The target is an archaeal lipoate--protein ligase.

Target sequence: MTGNARLKVPGGKMIEAEVELEGKLIRYVRITGDFYFHPEEELEELEETLKGAPIHALYELVEKFLKEKKVTLVGIDAKDIVKVILNAAGQRD

Starting minibinder: NLNPQYTPDFLRKMFKAAEGGDEEAAIAAGKEADVSEDDAKVLMRFFRLLKERGYSEEEAVNIGIAMDGPDFLRSPVQKKFKPIIDEVFAELKQ

Computed backbone of the complex, before any changes:
């Protein structure tokens, strides 16, 4: 089953996540919104990296990815990405 | 629903700021519209590059409205303007 959540952040930007878990593992995640994620092609790569990852390691994995791929975020930050994914995971049923 | 931020009035102010290279005016316009300083800087540079490529103010305003859409990251407008967006972020990293 798929969970969804949206998060409004300071400055009016919106981030949305669609998450499916299998046990404690992320089966998939899809992220969208009206913020900047640059280079934008790394967004799909992040989604792919998170497949199969334990949900409890989410913050560390996201932070590591953004740093290693030199992603620039404008309008949101790494904690917003994590929060919306966790919120989406909590909205499952 | 999403919280749209880019009104035509804001976008016209942003385009005017871009014409003068006036980052302080861009930030001030953003503050009035509850657009963050970082967002305003990106948009001002984007509009300056649009102007350099011959886009009119009204064309830039329409593009800005489309960029404020809820699915911008995966949208046709993002794909069409990717080369200009890339140029903005190259400038910001200097």
């Amino acid at each position: 089953m798929t969970g969804n959540a949206r998060l409004k952040v300071p400055g009016g930007k919106m981030i949305e996540a669609e998450v499916e878990l299998e046990g404690k593992l992320i089966r998939y995640v899809r992220i969208t919104g009206d913020f900047y994620f640059h280079p934008e092609e790394e967004l799909e790569e992040l989604e792919e990296t998170l497949k199969g990852a334990p949900i409890h390691a989410l913050y560390e994995l996201v932070e590591k990815f953004l740093k290693e791929k030199k992603v620039t975020l404008v309008g949101i930050d790494a904690k917003d990405i994590v929060k919306v994914i966790l919120n989406a995971a909590g909205q499952r049923d | 629903n999403l919280n749209p931020q880019y009104t035509p009035d804001f976008l016209r102010k942003m385009f005017k700021a871009a014409e003068g290279g006036d980052e302080e005016a861009a930030i001030a316009a953003g503050k009035e519209a509850d657009v963050s300083e970082d967002d305003a800087k990106v948009l001002m540079r984007f509009f300056r590059l649009l102007k350099e490529r011959g886009y009119s103010e009204e064309e830039a305003v329409n593009i800005g409205i489309a960029m404020d859409g809820p699915d911008f990251l995966r949208s046709p407008v993002q794909k069409k303007f990717k080369p200009i967006i890339d140029e903005v972020f190259a400038e910001l990293k200097q």

Nothing here was measured: every structure and every effect on binding is a prediction.

## Variant 1: N3S and G69F

In the binder's loops, N3 rested against target K8, and G69 just grazed target D34. Carrying N3S and G69F, the binder was predicted to bind far worse than the starting design, which stayed the template. No reliable complex emerged. An aromatic ring may have been too bulky at 69, but the two replacements could not be separated.

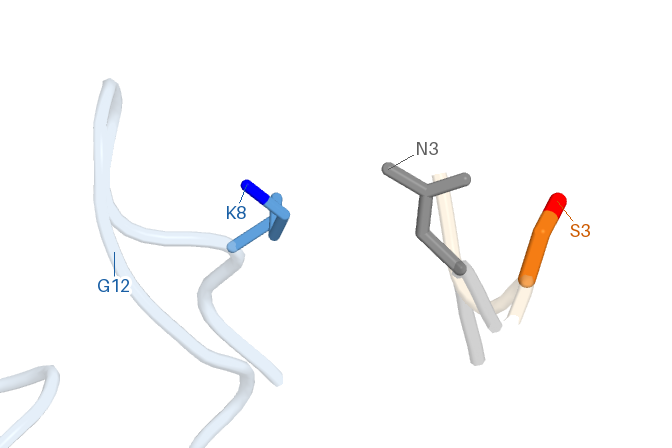
N3S near target K8 and G12, with the old side chain gray, the new one orange and target residues blue. Dashes in these pictures mark polar contacts in a single prediction; the text goes by what most predictions agree on, which may be fewer bonds.

## Variant 2: L73D

Binder loop residue L73 packed against target T32, G33 and F35 and shared a backbone hydrogen bond with G33. For L73D, predicted binding was much weaker than the template's. The model found no convincing placement. Aspartate probably made a poor substitute because it put a charge where a hydrophobic side chain had been nestled.

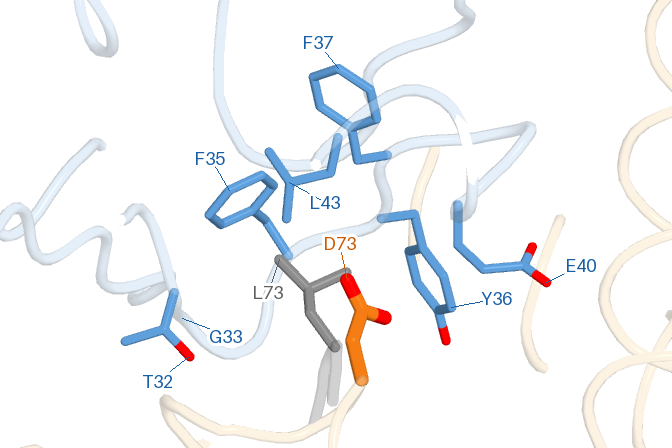
L73D, overlaid on the template's pose, near target T32, G33 and F35.

## Variant 3: L73F and F89Q

L73, against target T32, G33 and F35, became aromatic, while F89 in binder helix 5, which covered target Y36, H38, T72 and V74, became polar. The computed result was a large loss relative to the template, with no dependable binding mode. Crowding at 73, lost hydrophobic contact at 89, or both could have been responsible.

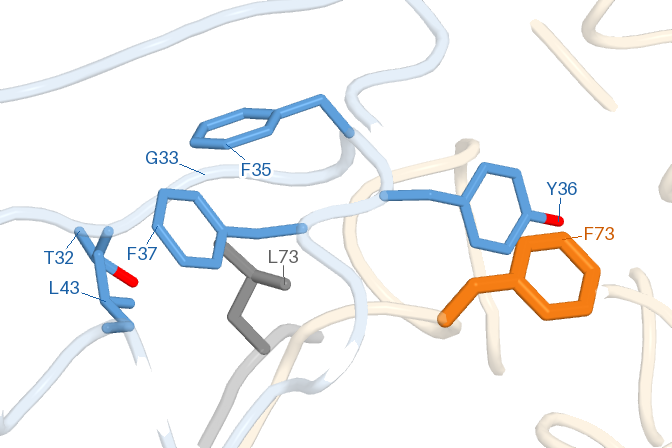
L73F, overlaid on the template's pose, near target T32, G33, F35 and F37.

## Variant 4: R74E

Binder loop residue R74 formed salt bridges with target E44 and E47, hydrogen-bonded to the backbone of target I31, and lay against target R30 despite their like charges. R74E severely impaired predicted binding, and the binder could not be placed with confidence. Glutamate might have suited R30, but it presumably faced repulsion from the target's glutamates and could not donate the hydrogen bond.

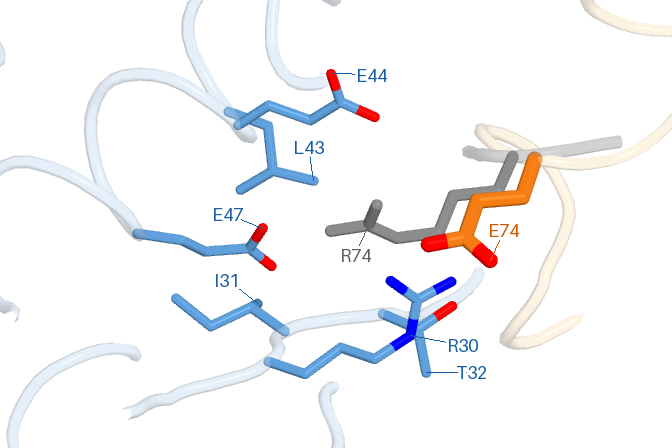
R74E, overlaid on the template's pose, near target R30, I31, E44 and E47.

## Variant 5: R74E and D86T

The same charge reversal was paired with a replacement in binder helix 5, where D86 hydrogen-bonded to target H38 and sat near the like-charged target E40. With R74E and D86T, the binder was expected to bind far worse than the template. Again no reliable pose appeared. R74E had done as much alone, so this said little about threonine at 86.

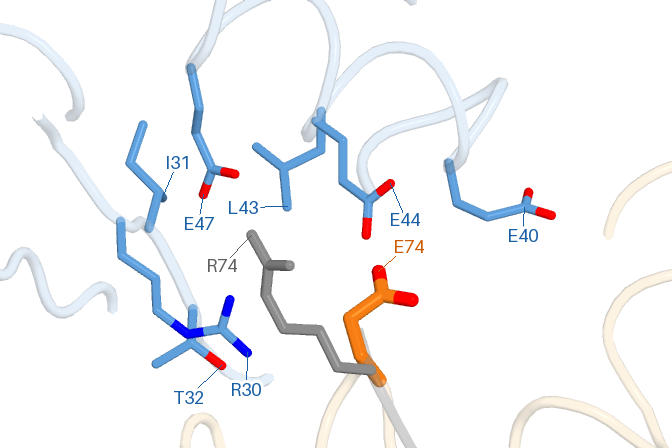
R74E, overlaid on the template's pose, near target R30, E40, E44 and E47.

## Variant 6: L2V and R74I

L2, in the binder's N-terminal loop, leaned on target M14, and R74 reached target R30, I31, E44 and E47. Modelled binding for L2V with R74I was much weaker than the template's, and the complex was unresolved. Isoleucine offers neither a charge nor a side-chain hydrogen bond donor, making R74I the likelier culprit, though L2V was never tested alone.

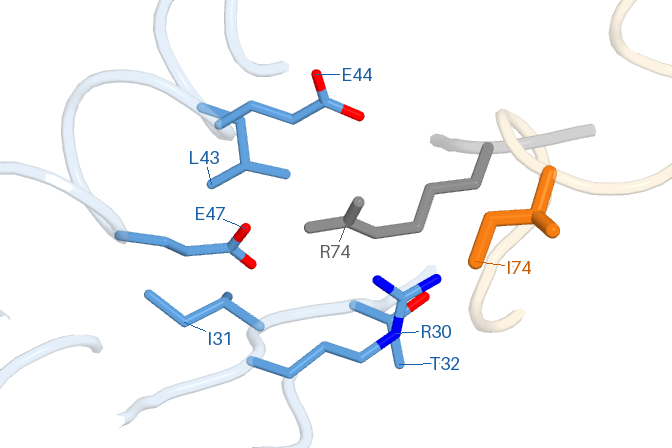
R74I, overlaid on the template's pose, near target R30, I31, E44 and E47.

## Variant 7: G69A

G69, in the loop after binder helix 4, made only glancing contact with target D34. The prediction for G69A was a gain, and this variant became the template.

Alanine itself only brushed target G33 and D34. However, binder P70 gained a backbone hydrogen bond with G33, while binder D71 and L73 lost their contacts with target T32. Alanine restricts the backbone more than glycine, so it may have settled the loop against the target's strand edge.

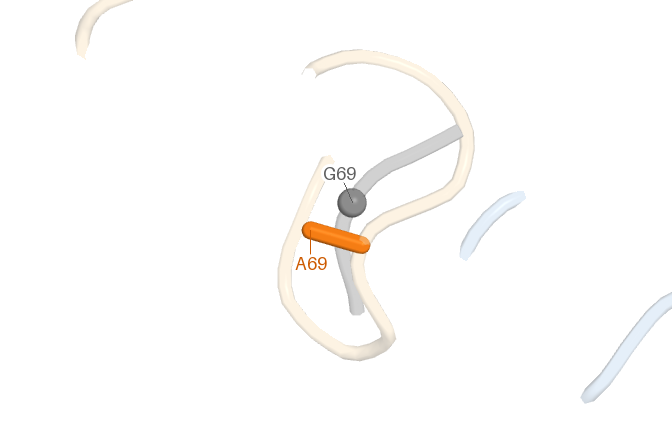
G69A, with no target residue close enough to be drawn.

## Variant 8: A69R and I85R

Binder A69 skimmed target G33 and D34, and I85 in helix 5 scarcely reached target H38. Together, A69R and I85R badly impaired computed binding.

R69 added no real contact. R85 hydrogen-bonded to the backbone of target F35 and packed on target Y36, and binder L2 and P70 picked up contacts around target R6. But binder V42 and M67 both came off Y36, and V42 also left target V74. The arginines may have disrupted hydrophobic packing worth more than the new contacts.

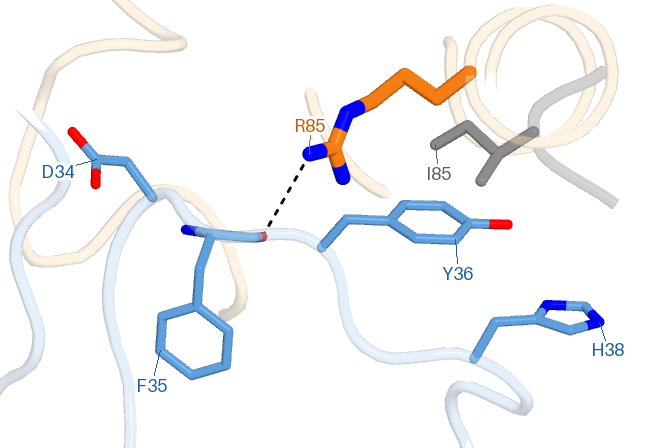
I85R near target F35, Y36 and H38.

## Variant 9: A66E and D68E

A66 in binder helix 4 had no lasting target contact, and loop residue D68 sat close to the like-charged target D34. Carrying A66E and D68E, the binder was predicted to bind better, and both replacements entered the template.

E66 still made no steady contact and E68 remained near D34, while binder Q5 gained a hydrogen bond to target K8. A longer side chain at 68 might have eased the repulsion, but the contacts did not establish which replacement helped.

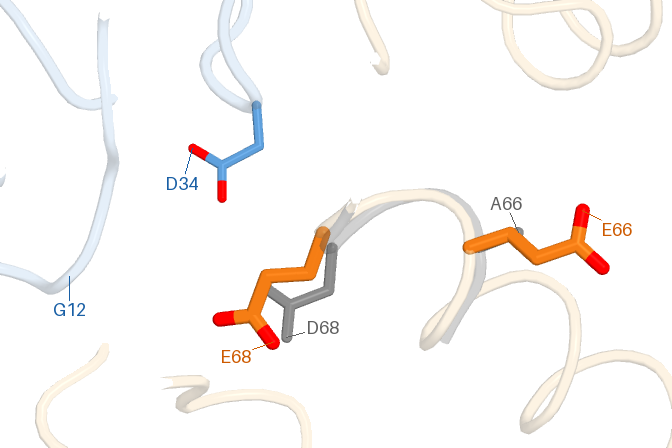
D68E and A66E, with target G12 and D34.

## Variant 10: Q78F

Q78 in binder helix 5 lay against target E40. For Q78F, expected binding was on par with the template's, and the replacement was not kept.

Phenylalanine also packed on E40. Binder S36, D71 and L73 gained contacts with target G11, T32 and E40 respectively, but L73 let go of target G33 and binder M67 left target Y36. The gains and losses apparently cancelled.

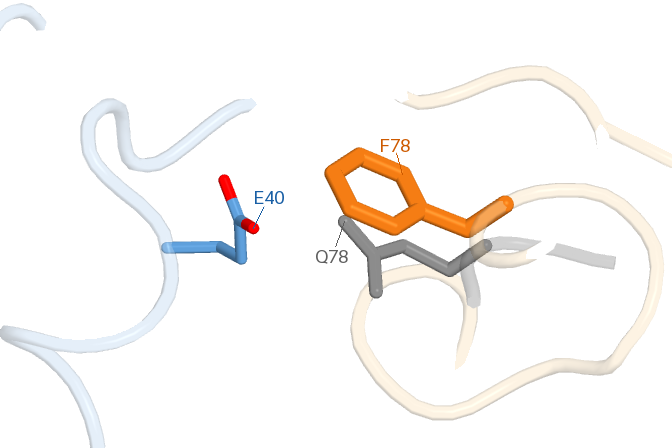
Q78F beside target E40.

## Variant 11: R74F

In this template, binder R74 still lay on target R30, bonded to the backbone of target I31 and paired with target E47. The modelled result of R74F was a large loss, with no trustworthy pose. Acidic, aliphatic and aromatic replacements had now all fared badly here, suggesting that the site needed arginine's charge and hydrogen bonding more than its bulk.

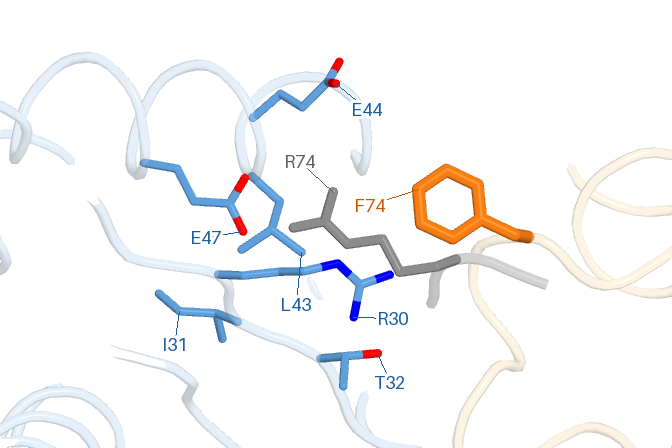
R74F, overlaid on the template's pose, near target R30, I31 and E47.

## Variant 12: N1Y

N1, at the binder's very tip, had no stable contact with the target. N1Y impaired predicted binding, so the template was unchanged. Tyrosine did form a hydrogen bond to target K8, and the contacts did not explain the loss. Such a bond at an exposed chain end may be worth little.

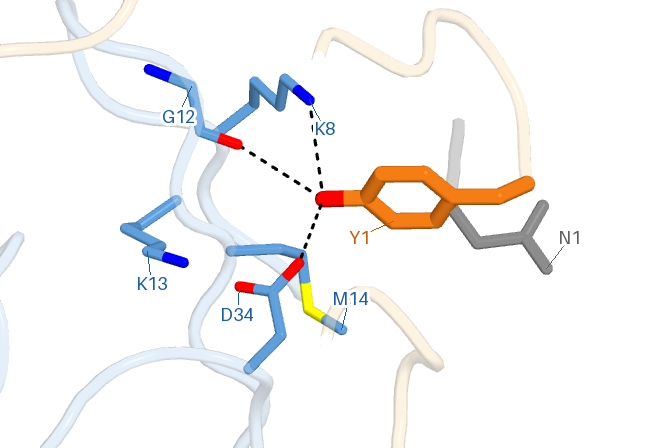
N1Y near target K8, K13 and M14.

## Variant 13: D38A and K93Q

D38 in binder helix 3 grazed target V74, and K93 at the end of helix 5 grazed target H38 and T72. With D38A and K93Q, the binder was expected to bind like the template, and neither was retained.

Both new residues stayed peripheral. Binder Q5 left target G12, and target E40 lost both its salt bridge with binder K82 and its unfavorable closeness to binder D86, changes that may have offset one another.

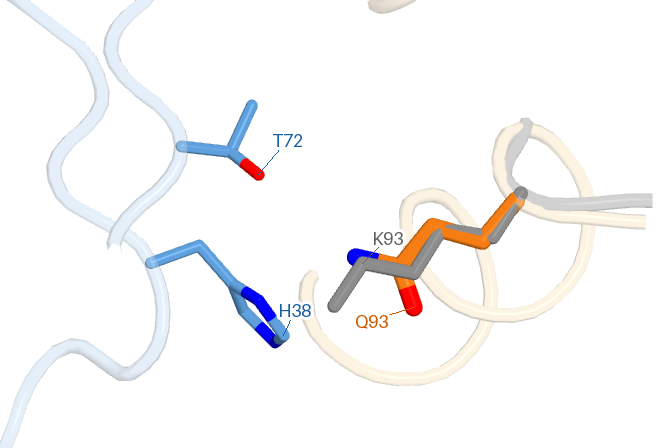
K93Q near target H38 and T72.

## Variant 14: D71L and F89R

Binder loop residue D71 hydrogen-bonded to target T32 in this template, and F89 covered target Y36, H38, T72 and V74. Computed binding for D71L with F89R was far weaker than the template's, and no credible complex was found. As in variant 3, removing F89 coincided with a collapse, which hinted that the patch needed a hydrophobic ring, although D71L could also have contributed.

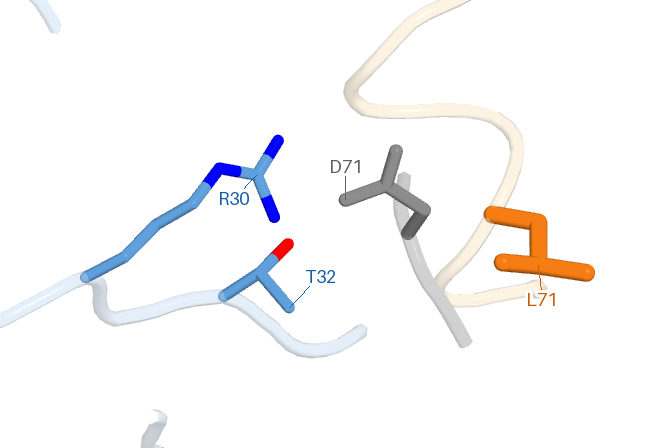
D71L, overlaid on the template's pose, near target R30 and T32.

## Variant 15: E68N

Binder E68 still sat near the negative charge of target D34. The predicted result of E68N was a loss relative to the template.

Asparagine removed that repulsion and hydrogen-bonded to target K13, and binder L2 and N3 gained hydrogen bonds to target K8. However, binder D39 lost its salt bridge with K13, and binder Q5 left target G12. Trading that salt bridge for a neutral hydrogen bond may have cost more than the repulsion had.

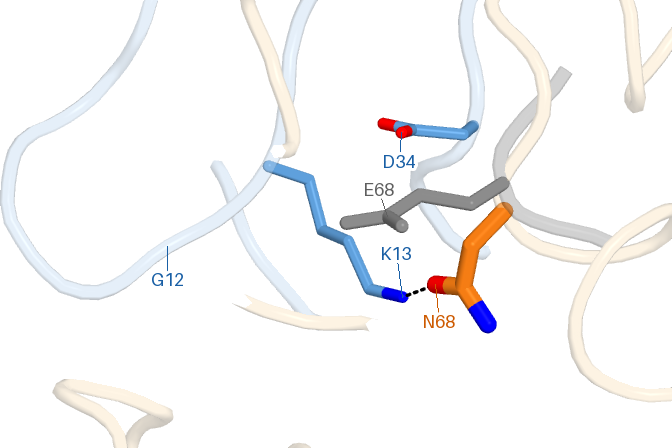
E68N near target G12, K13 and D34.

## Variant 16: D39E and Q78F

D39 in binder helix 3 formed a salt bridge with target K13, and Q78 rested on target E40. Introduced together, D39E and Q78F improved modelled binding, giving a new template.

E39 kept the salt bridge and also packed against target K13 and V74. F78 lay on E40, binder D71 and L73 shifted as in variant 10, and the binder's own D34 bonded to the backbone of target G11. Since Q78F alone had been neutral, glutamate's extra reach probably made the difference, perhaps with help from F78.

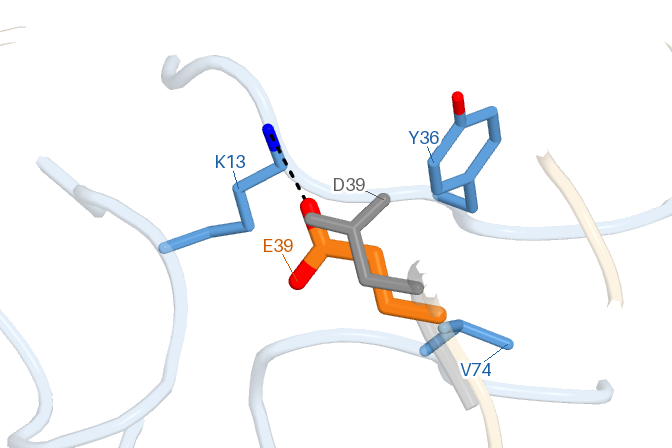
D39E near target K13, Y36 and V74.

## Variant 17: D34F and S36T

In the loop before helix 3, binder D34 hydrogen-bonded to the backbone of target G11, which binder S36 only brushed. Carrying D34F and S36T, the binder was predicted to bind worse than the template. F34 merely grazed target G11 and G12, and T36 stayed marginal. The lost hydrogen bond was a plausible cause, though neither replacement was isolated.

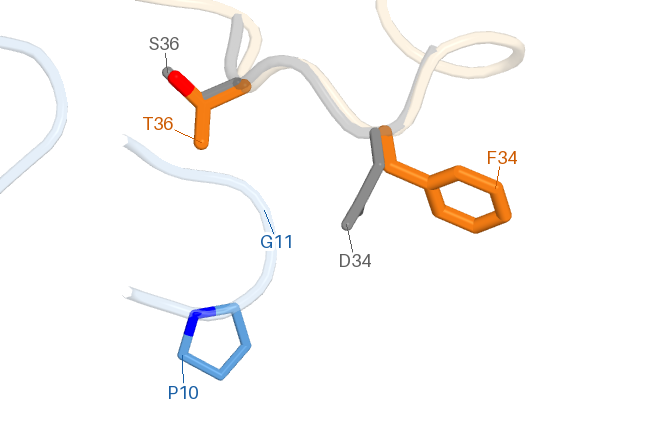
D34F and S36T near target P10 and G11.

## Variant 18: E68D and K93V

Binder E68 lay near target D34, and K93 made faint contact with target H38, K70 and T72. For E68D with K93V, expected binding was much weaker than the template's.

D68 gained a salt bridge with target K13 but stayed close to D34, V93 made no steady contact, and binder Q5 lost its hydrogen bond to target K8. That bond had arrived along with E68 in variant 9, hinting that length mattered at 68, although valine, which suits helices poorly, may have shared the blame.

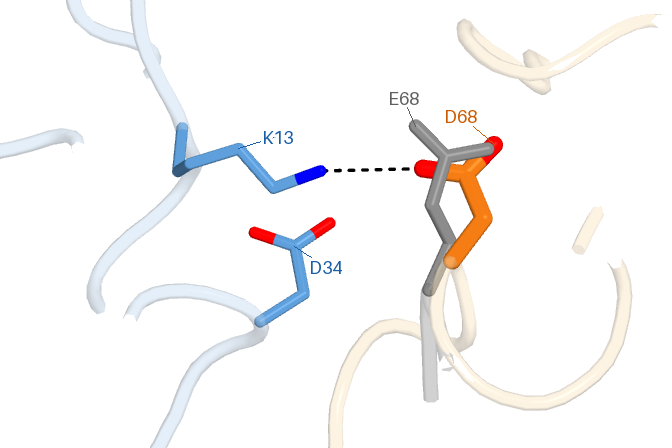
E68D near target K13 and D34.

## The resulting design

Variant 16 was the best overall, carrying D39E, A66E, D68E, G69A and Q78F. It had a confidently modelled interface and was predicted to bind far better than the starting design.

Final sequence: NLNPQYTPDFLRKMFKAAEGGDEEAAIAAGKEADVSEDEAKVLMRFFRLLKERGYSEEEAVNIGIEMEAPDFLRSPVFKKFKPIIDEVFAELKQ

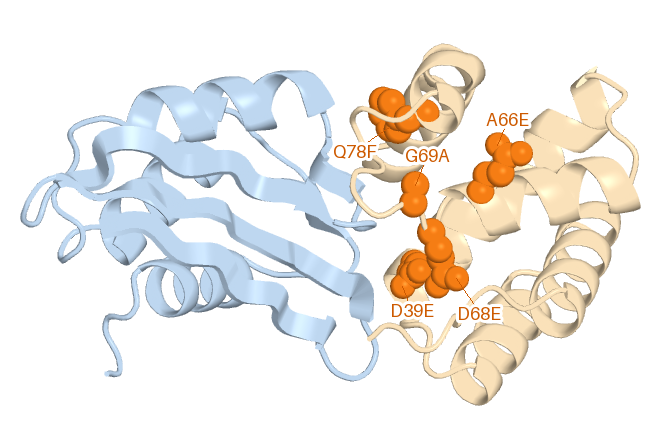
The final complex, with the target pale blue, the binder pale orange and side chains that differ from the start as orange spheres.

The predictions favored a binder loop running along the target's strand edge, with P70 and F72 making backbone hydrogen bonds to target G33 and a small alanine at 69. Binder position 73 suited leucine, finally lying against target F35, F37 and E40, and position 74 needed arginine to reach target I31 and E47.

Hydrophobic cover of target Y36 and V74 also appeared important, with binder V42 and F89 on both and M67 on Y36, though the evidence came from paired replacements. Around the rim, the predictions favored glutamate at binder 39 for target K13, glutamate at 68, and probably aspartate at 34 for target G11. Position 78 accepted glutamine or phenylalanine.

The things to avoid were a negative charge at 73, replacing R74, and probably polar residues at 89 or bulky ones at 69. New polar contacts from binder positions 1, 68 and 85 all came with weaker predicted binding, so an added hydrogen bond or salt bridge was not enough by itself.